Substitutions in an antibody Fv against a host cell division inhibitor Icd-like protein

A loop tryptophan was the most distinctive residue of this site on the host cell division inhibitor Icd-like protein, with tyrosines and arginines for neighbors. The target sequence may be just one domain of the protein.

Target: MEWQHEVYRSVYVCGGVKIGAIYPPWHGTTQWRWRVWIASSTHPQNGRSESKEHAMRQVEGRFNAFLMTARLRPEGGVA

Starting Fv: VH: EVQLVESGGGLVQPGGSLRLSCAASGFTFSSYYMSWVRQAPGKGPEWVANIWPDGSTTHYVDSVKGRFTISRDNAKNSLYLQMNSLRAEDTAVYYCARKGDDDDSMGYWGQGTLVTVSS VL: DIQMTQSPSSLSASVGDRVTVTCRASEFIDDFLNWYQQKPGKAPKVLIYAADKLQSGVPSRFSGSGSGTDFTLTISSLQPEDFATYYCQQDIGNIYTFGQGTKLEIK

Predicted starting complex, target first:
């Protein structure tokens, strides 16, 4: 899993599959925006964060929660 | 089926207060963030506020900050908008809205309730 | 704040015409762009979400395109029931901004 940086966003990728993205603040603002492409959630799958690091944790945290619900683990799989 | 029913609209004088309610049914209300959207006569829609499922996070359009409060009661499947210090420019039809099933668009809307702020 | 600017503000067209309306965002919004149809006395109805994805039950004559800041809604062959007002709306960051609308009228 890794972050791939583009001009207007950074994308969190696992095995060639896009998991989520973060967006730098709009001109004159400080908040970062984030999204996830994880299916079947009824909770908001995008939001705002006060920092780049917090936005990244939102994406990574939601992916990890998805893996735990599906009984999958990152980096070598613990059932 | 998803149903959203607004109530509590009416005629109020400037500076007055009004509380809107939205009764939700046909889905697990406590799992969804909810929004209020208003539409002034002859104008396009304007998002007013939203509230996350557990009530912990709220957002407001700048023009209503400090005057309006969004809240929810998950046990009653109800969404609320407390409107204080009302102004003529708050005159609009107010809609309760929920996200679509597979997307974050506003896929479900109530019928709306009219708020008229006039001397 | 972000502004969503639609063009044109209104247009007249005939049944069977191909029509195109545009929406421009003042900030980068990736694909966070939805299109709505609204008829008088009714709440808006979603047509397109995520810039180009057709909502279930919406006729295939409707299509969306674009990303970033410039977006287009196209109706390939206008039908009598398509005369309405159309709105674009951004939803990046779990807050929302609508465009001012495009009114489509029968010629």
């Amino acid at each position: 899993m890794e972050w791939q940086h583009e001009v207007y966003r950074s994308v969190y990728v696992c095995g060639g599959v896009k998991i989520g993205a973060i967006y730098p603040p709009w001109h004159g603002t400080t908040q970062w925006r984030w999204r996830v492409w994880i299916a079947s959630s009824t909770h908001p799958q995008n939001g705002r964060s006060e920092s780049k690091e917090h936005a990244m944790r939102q994406v990574e945290g939601r992916f990890n929660a998805f893996l735990m619900t599906a009984r999958l683990r990152p980096e070598g799989g613990v059932a | 089926e998803v149903q959203l029913v607004e109530s509590g609209g009416g005629l109020v004088q400037p500076g007055g207060s009004l509380r809107l309610s939205c009764a939700a049914s046909g889905f697990t209300f406590s799992s969804y963030y909810m929004s209020w959207v208003r539409q002034a006569p002859g104008k396009g829609p304007e998002w007013v506020a939203n509230i996350w499922p557990d009530g912990s996070t709220t957002h407001y359009v700048d023009s209503v900050k400090g005057r309006f409060t969004i809240s929810r009661d998950n046990a009653k499947n109800s969404l609320y908008l407390q409107m204080n210090s009302l102004r003529a420019e708050d005159t609009a039809v107010y809609y309760c809205a929920r996200k679509g099933d597979d997307d974050d668009s506003m896929g479900y809307w109530g019928q709306g309730t009219l708020v008229t702020v006039s001397s | 704040d972000i502004q969503m600017t639609q063009s044109p503000s209104s247009l007249s067209a005939s049944v069977g015409d191909r029509v195109t309306v545009t929406c421009r965002a003042s900030e980068f919004i990736d694909d966070f762009l939805n299109w709505y149809q609204q008829k008088p006395g009714k709440a808006p109805k979603v047509l397109i979400y995520a810039a180009d994805k057709l909502q279930s039950g919406v006729p295939s004559r409707f299509s969306g395109s674009g990303s970033g800041t410039d977006f287009t809604l196209t109706i390939s062959s206008l039908q009598p029931e398509d005369f309405a007002t159309y709105y674009c709306q951004q939803d990046i960051g779990n807050i929302y901004t609508f465009g001012q609308g495009t009114k489509l009228e029968i010629k």

All structures here were predicted, and every verdict on binding was calculated from them rather than measured. Numbering runs sequentially along each chain shown.

Round 1. Light-chain G93E replaced a CDR-L3 glycine whose backbone hydrogen-bonded to target N46. Under this substitution, predicted binding was far worse. No reliable pose emerged, but a plausible explanation is that the loop lay too close to the target to fit a side chain here.

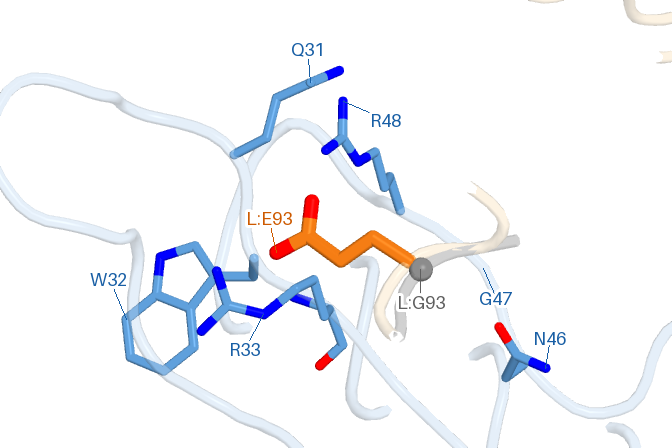
Light-chain G93E overlaid on the earlier pose near target R33, N46 and R48, with the old side chain gray, the new one orange and target residues blue. Dashes in these pictures mark polar contacts in a single prediction; a bond that most other predictions lack is treated as absent in the text.

Round 2. Heavy-chain Y33F removed the hydroxyl from a CDR-H1 ring that rested on target P44. With it, the modelled hold on the target tightened, and this became the current lead. F33 kept P44 and added a backbone-to-backbone hydrogen bond with target T42, while heavy-chain S31 and K99 gained contacts along target S41 to H43. Losing the hydroxyl may have let the heavy chain settle closer to that loop.

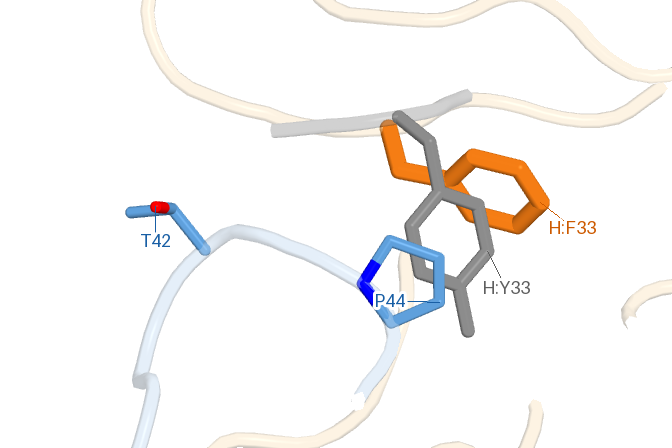
Heavy-chain Y33F beside target T42 and P44.

Round 3. Light-chain N94G removed a CDR-L3 side chain that lay against target P44 and N46 and hydrogen-bonded to the N46 backbone. Afterwards, the Fv was predicted to bind more loosely. Only the bond from its own backbone to N46 survived, so the side chain's contacts had probably been contributing.

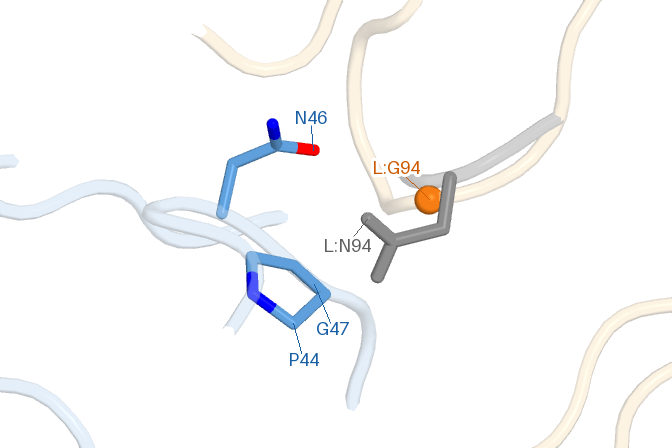
Light-chain N94G with target P44, N46 and G47.

Round 4. Light-chain D30N neutralized a CDR-L1 aspartate that formed salt bridges with target R9 and R35 and a hydrogen bond with Y23. The calculations indicated that this strongly disfavored complex formation. N30 merely grazed Y23, and contacts shifted elsewhere too. Since asparagine is nearly the same size as aspartate, the missing charge was the likely cause.

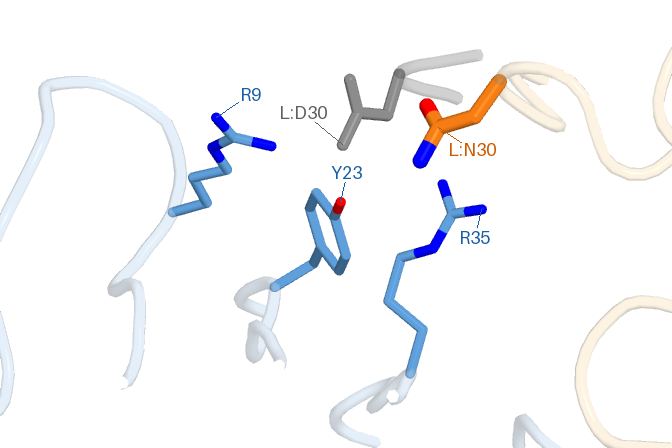
Light-chain D30N with target R9, Y23 and R35.

Round 5. Heavy-chain G100A+D104P altered CDR-H3, where G100 brushed target S41 and D104 touched P44 and hydrogen-bonded to N46 and the Q45 backbone. When the pair entered the current lead, predicted binding was greatly weakened. There was no dependable pose. Proline cannot make aspartate's side-chain bonds, and either substitution could have reshaped the loop, so the blame could not be divided.

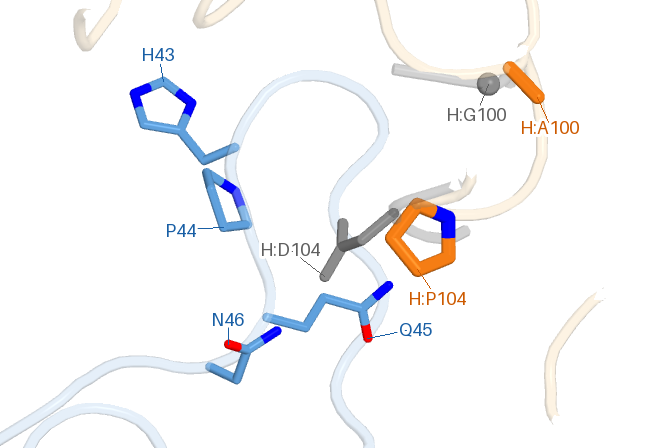
Heavy-chain G100A+D104P overlaid on the earlier pose, with target H43, P44, Q45 and N46.

Round 6. Light-chain D30Q+D31M replaced both the aspartate bridging target R9 and R35 and its neighbor, which also paired with R35. This sequence was predicted to bind far more loosely. Its placement was uncertain, but stripping the negative charge that faced those arginines was a likely cause. D31's own share was not isolated.

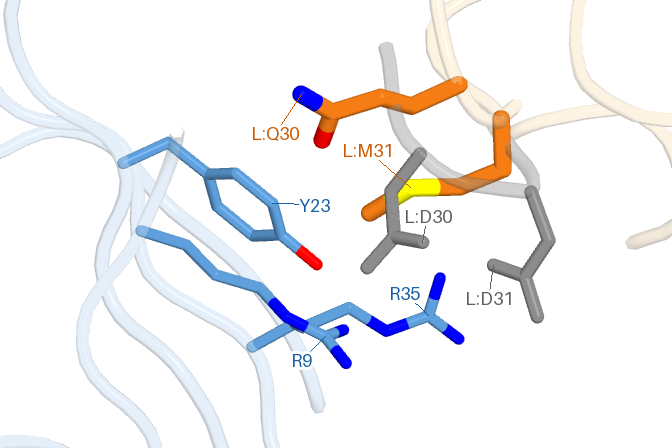
Light-chain D30Q+D31M with target R9, Y23 and R35.

Round 7. Heavy-chain S56G+H59E changed CDR-H2, where S56 had no consistent target contact and H59 lay against and hydrogen-bonded to target R48. Under the pair, computed binding was better, making it the current lead. E59 formed a salt bridge with R48, G56 made no lasting contact, and heavy-chain W52 lost touch with target P44. The new charge pair was the likelier explanation, although glycine may have helped the loop's shape.

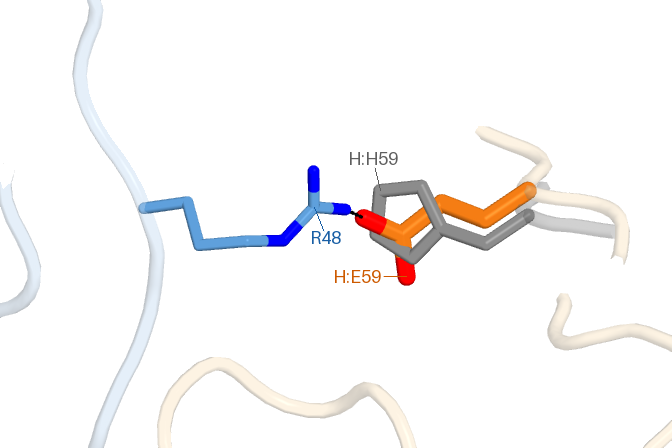
Heavy-chain H59E with target R48.

Round 8. Heavy-chain D101E lengthened a CDR-H3 acid that only skimmed target S40 and S41. With it, the predicted hold was about unchanged. E101 made a backbone-to-backbone hydrogen bond with S41 while heavy-chain K99 lost its bond to that residue, apparently an even trade.

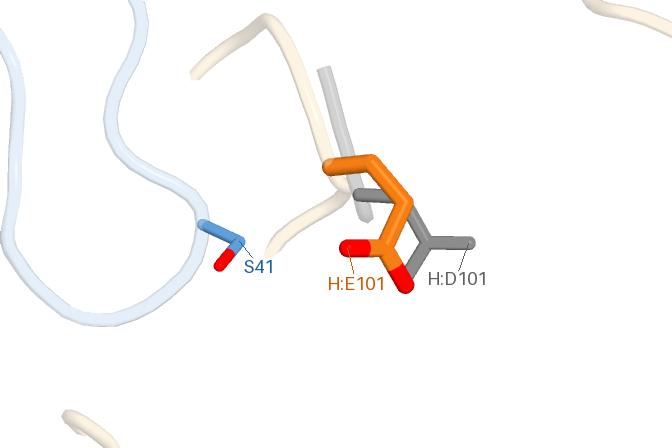
Heavy-chain D101E with target S41.

Round 9. Light-chain Y96F took the hydroxyl off a CDR-L3 residue with no stable target contact. After this, the Fv was expected to bind much as before. F96 also stayed clear of the target, so the hydroxyl probably mattered little. Heavy-chain K99 picked up a contact with target T42, to no evident benefit.

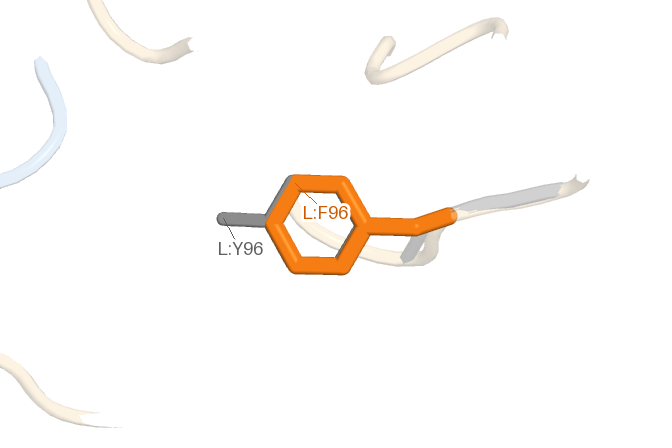
Light-chain Y96F, with no target residue close enough to draw.

Round 10. Light-chain D30L put a hydrophobic side chain in place of the aspartate that bonded to target R9, R35 and Y23. The calculations indicated that it heavily disfavored the complex. L30 leaned on target Y23 and W26, but the salt bridges were gone, and light-chain I2 and E27 came off W26. Nonpolar contact seemed a poor replacement for charge pairing.

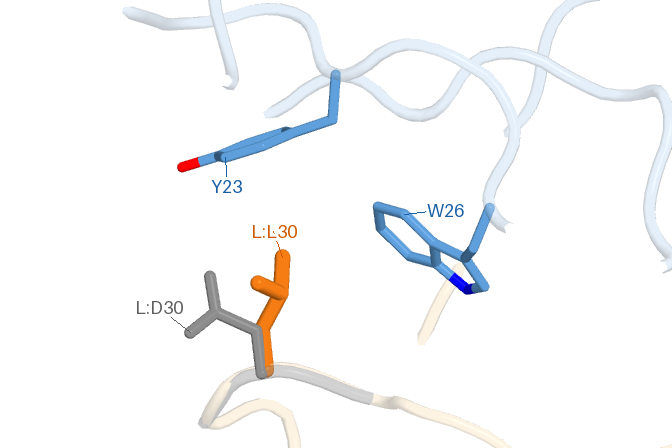
Light-chain D30L with target Y23 and W26, the old binder overlaid on the new pose.

Round 11. Light-chain D91N neutralized a CDR-L3 aspartate in marginal contact with target N46. When it was introduced, predicted binding improved, and the variant became the current lead. N91 still hardly reached N46. Heavy-chain W52 returned to target P44, and light-chain N94 lost its side-chain bond to the N46 backbone. These contacts did not clearly explain the gain; perhaps a partly buried charge had been costly.

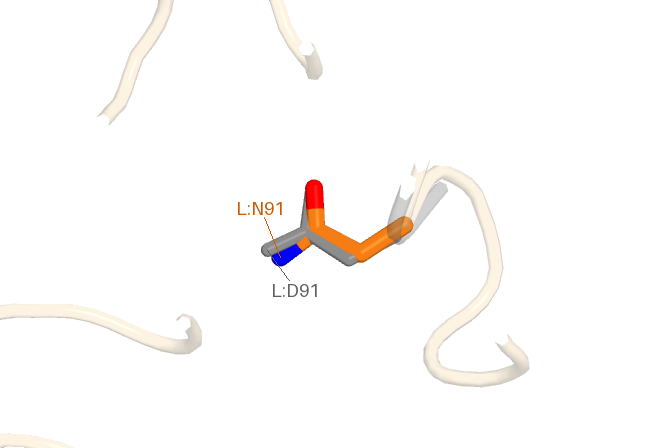
Light-chain D91N, with no target residue near enough to show.

Round 12. Light-chain G93N added a side chain where the glycine backbone hydrogen-bonded to target N46 and R48. This sequence bound far more loosely in the prediction. N93 pressed against target R33 and R48 and kept the N46 bond, but the R48 bond disappeared. Light-chain F28 and I92 also left target Y23, and I2 left W26. Together with G93E, this suggested that added bulk pushed the light chain out of position.

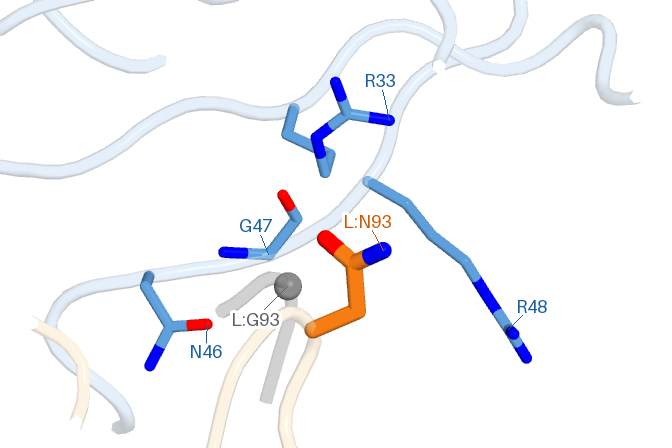
Light-chain G93N with target R33, N46, G47 and R48.

Round 13. Light-chain N94G was tried again, now with N94 touching target P44 and N46 and hydrogen-bonding to N46 only through its own backbone. Under it, predicted binding was essentially unaffected. G94 kept that bond, although heavy-chain K99 lost one to target S41. The side-chain bond present in round 3 was already gone, which may explain why glycine now cost so little.

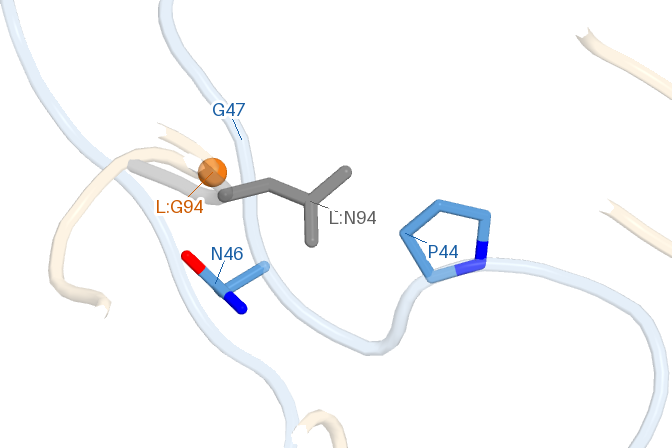
Light-chain N94G beside target P44, N46 and G47.

Round 14. Heavy-chain Y32L + light-chain I92N replaced a tyrosine lying on target S41 and T42 and an isoleucine nestled among target Y23, W26 and R33. With both, the modelled hold stayed about the same, and neither was kept. L32 retained only T42. N92 gave up Y23 but kept W26 and hydrogen-bonded to R33, while light-chain E27, F28 and I29 gained contacts nearby. New polar bonds may have offset the lost packing, though the two effects could not be separated.

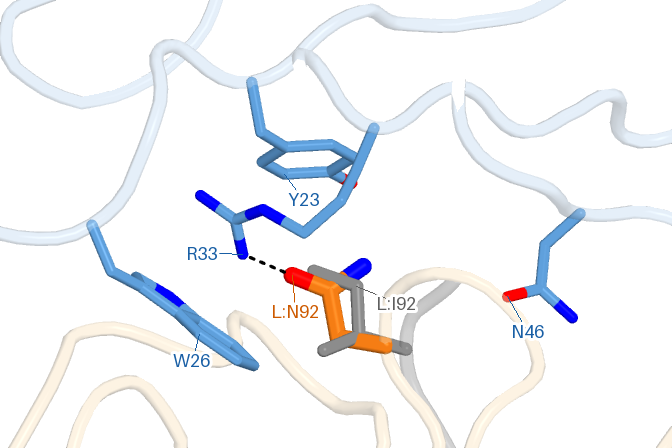
Light-chain I92N with target Y23, W26, R33 and N46.

Round 15. Light-chain I92P replaced that same isoleucine against target Y23, W26 and R33. After it, the Fv was predicted to bind much more loosely. No trustworthy pose was found. Since asparagine had been tolerated in round 14, proline's backbone constraint next to light-chain G93 was a likelier cause than the loss of isoleucine alone.

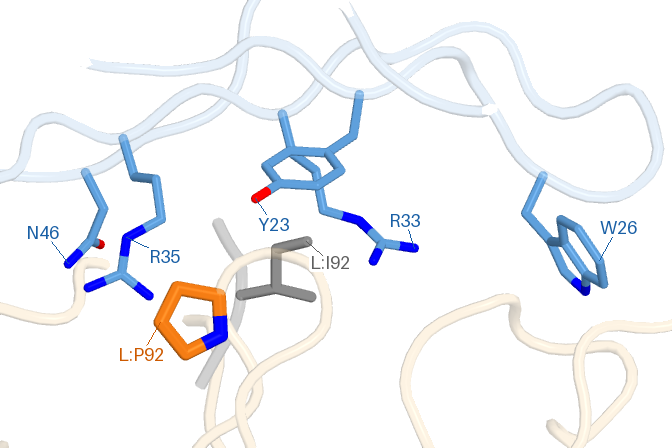
Light-chain I92P with target Y23, W26, R33, R35 and N46.

Round 16. Light-chain F28M+D30T changed a phenylalanine that lay on target Y8 and Y23 and bonded to W26 through its backbone, plus the aspartate pairing with R9 and R35. The calculations indicated that this sharply disfavored binding. No convincing pose resulted. Going by the earlier D30 variants, charge loss could have been enough, leaving F28's importance unresolved.

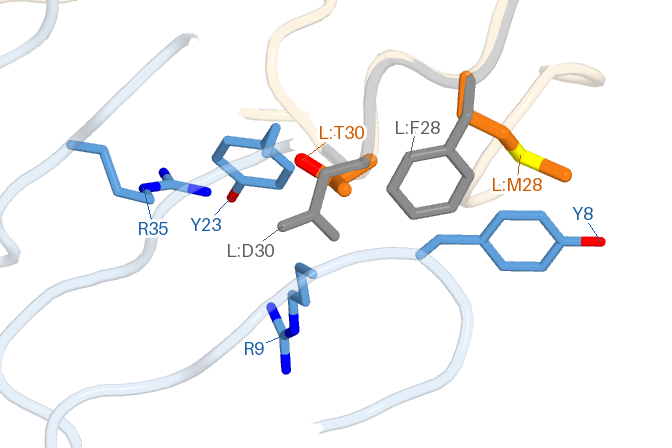
Light-chain F28M+D30T overlaid on the earlier pose, with target Y8, R9, Y23 and R35.

Round 17. Light-chain D30N was revisited, with D30 still bonded to target R9, R35 and Y23. When it entered the current lead, predicted binding was severely weakened. This time the Fv could not be placed reliably, suggesting that the gains elsewhere had not eased the need for this charge.

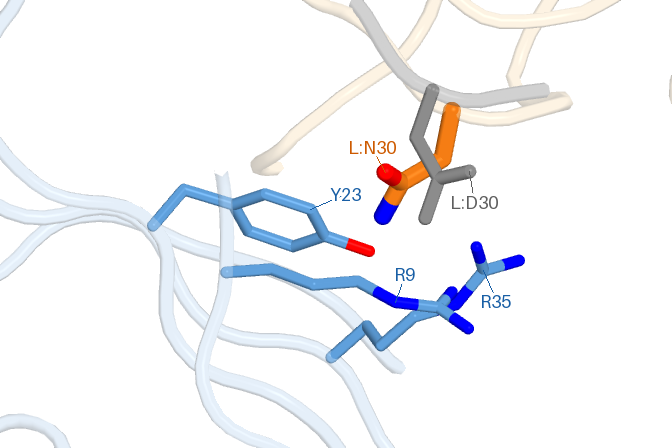
Light-chain D30N overlaid on the earlier pose, with target R9, Y23 and R35.

The best design was the one from round 11, carrying heavy-chain Y33F+S56G+H59E and light-chain D91N. It was predicted to bind far better than the start, with a confidently modelled interface.

Final Fv: VH: EVQLVESGGGLVQPGGSLRLSCAASGFTFSSYFMSWVRQAPGKGPEWVANIWPDGGTTEYVDSVKGRFTISRDNAKNSLYLQMNSLRAEDTAVYYCARKGDDDDSMGYWGQGTLVTVSS VL: DIQMTQSPSSLSASVGDRVTVTCRASEFIDDFLNWYQQKPGKAPKVLIYAADKLQSGVPSRFSGSGSGTDFTLTISSLQPEDFATYYCQQNIGNIYTFGQGTKLEIK

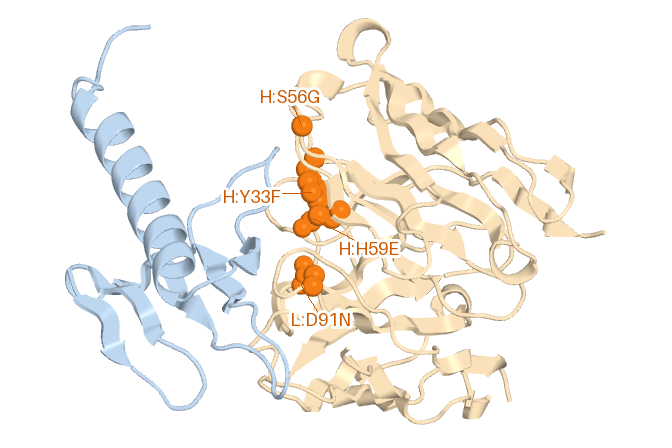
The whole final complex, with the target pale blue, the Fv pale orange and side chains that differ from the start as orange spheres.

Overall, the predictions favored acids facing the target's arginines. The clearest case was aspartate at light-chain 30, against target R9 and R35, where every variant with a neutral replacement did far worse. Light-chain D31 also paired with R35, and glutamate at heavy-chain 59 appeared to suit R48. Acid was not preferred everywhere, since light-chain 91, which had no charged partner on the target, did better as asparagine.

The favored design also covered target Y8, Y23 and W26 with nonpolar side chains, including light-chain F28, F32 and I92, although position 92 accepted asparagine in a paired substitution. Along target S40 to N46, it placed phenylalanine at heavy-chain 33 against P44, with hydrogen bonds from heavy-chain K99 and D104. Light-chain 93 was best left as glycine, its backbone bonding to target N46 and R48. The predictions argued against a side chain there, proline at light-chain 92, heavy-chain G100A+D104P, and any loss of charge at light-chain 30.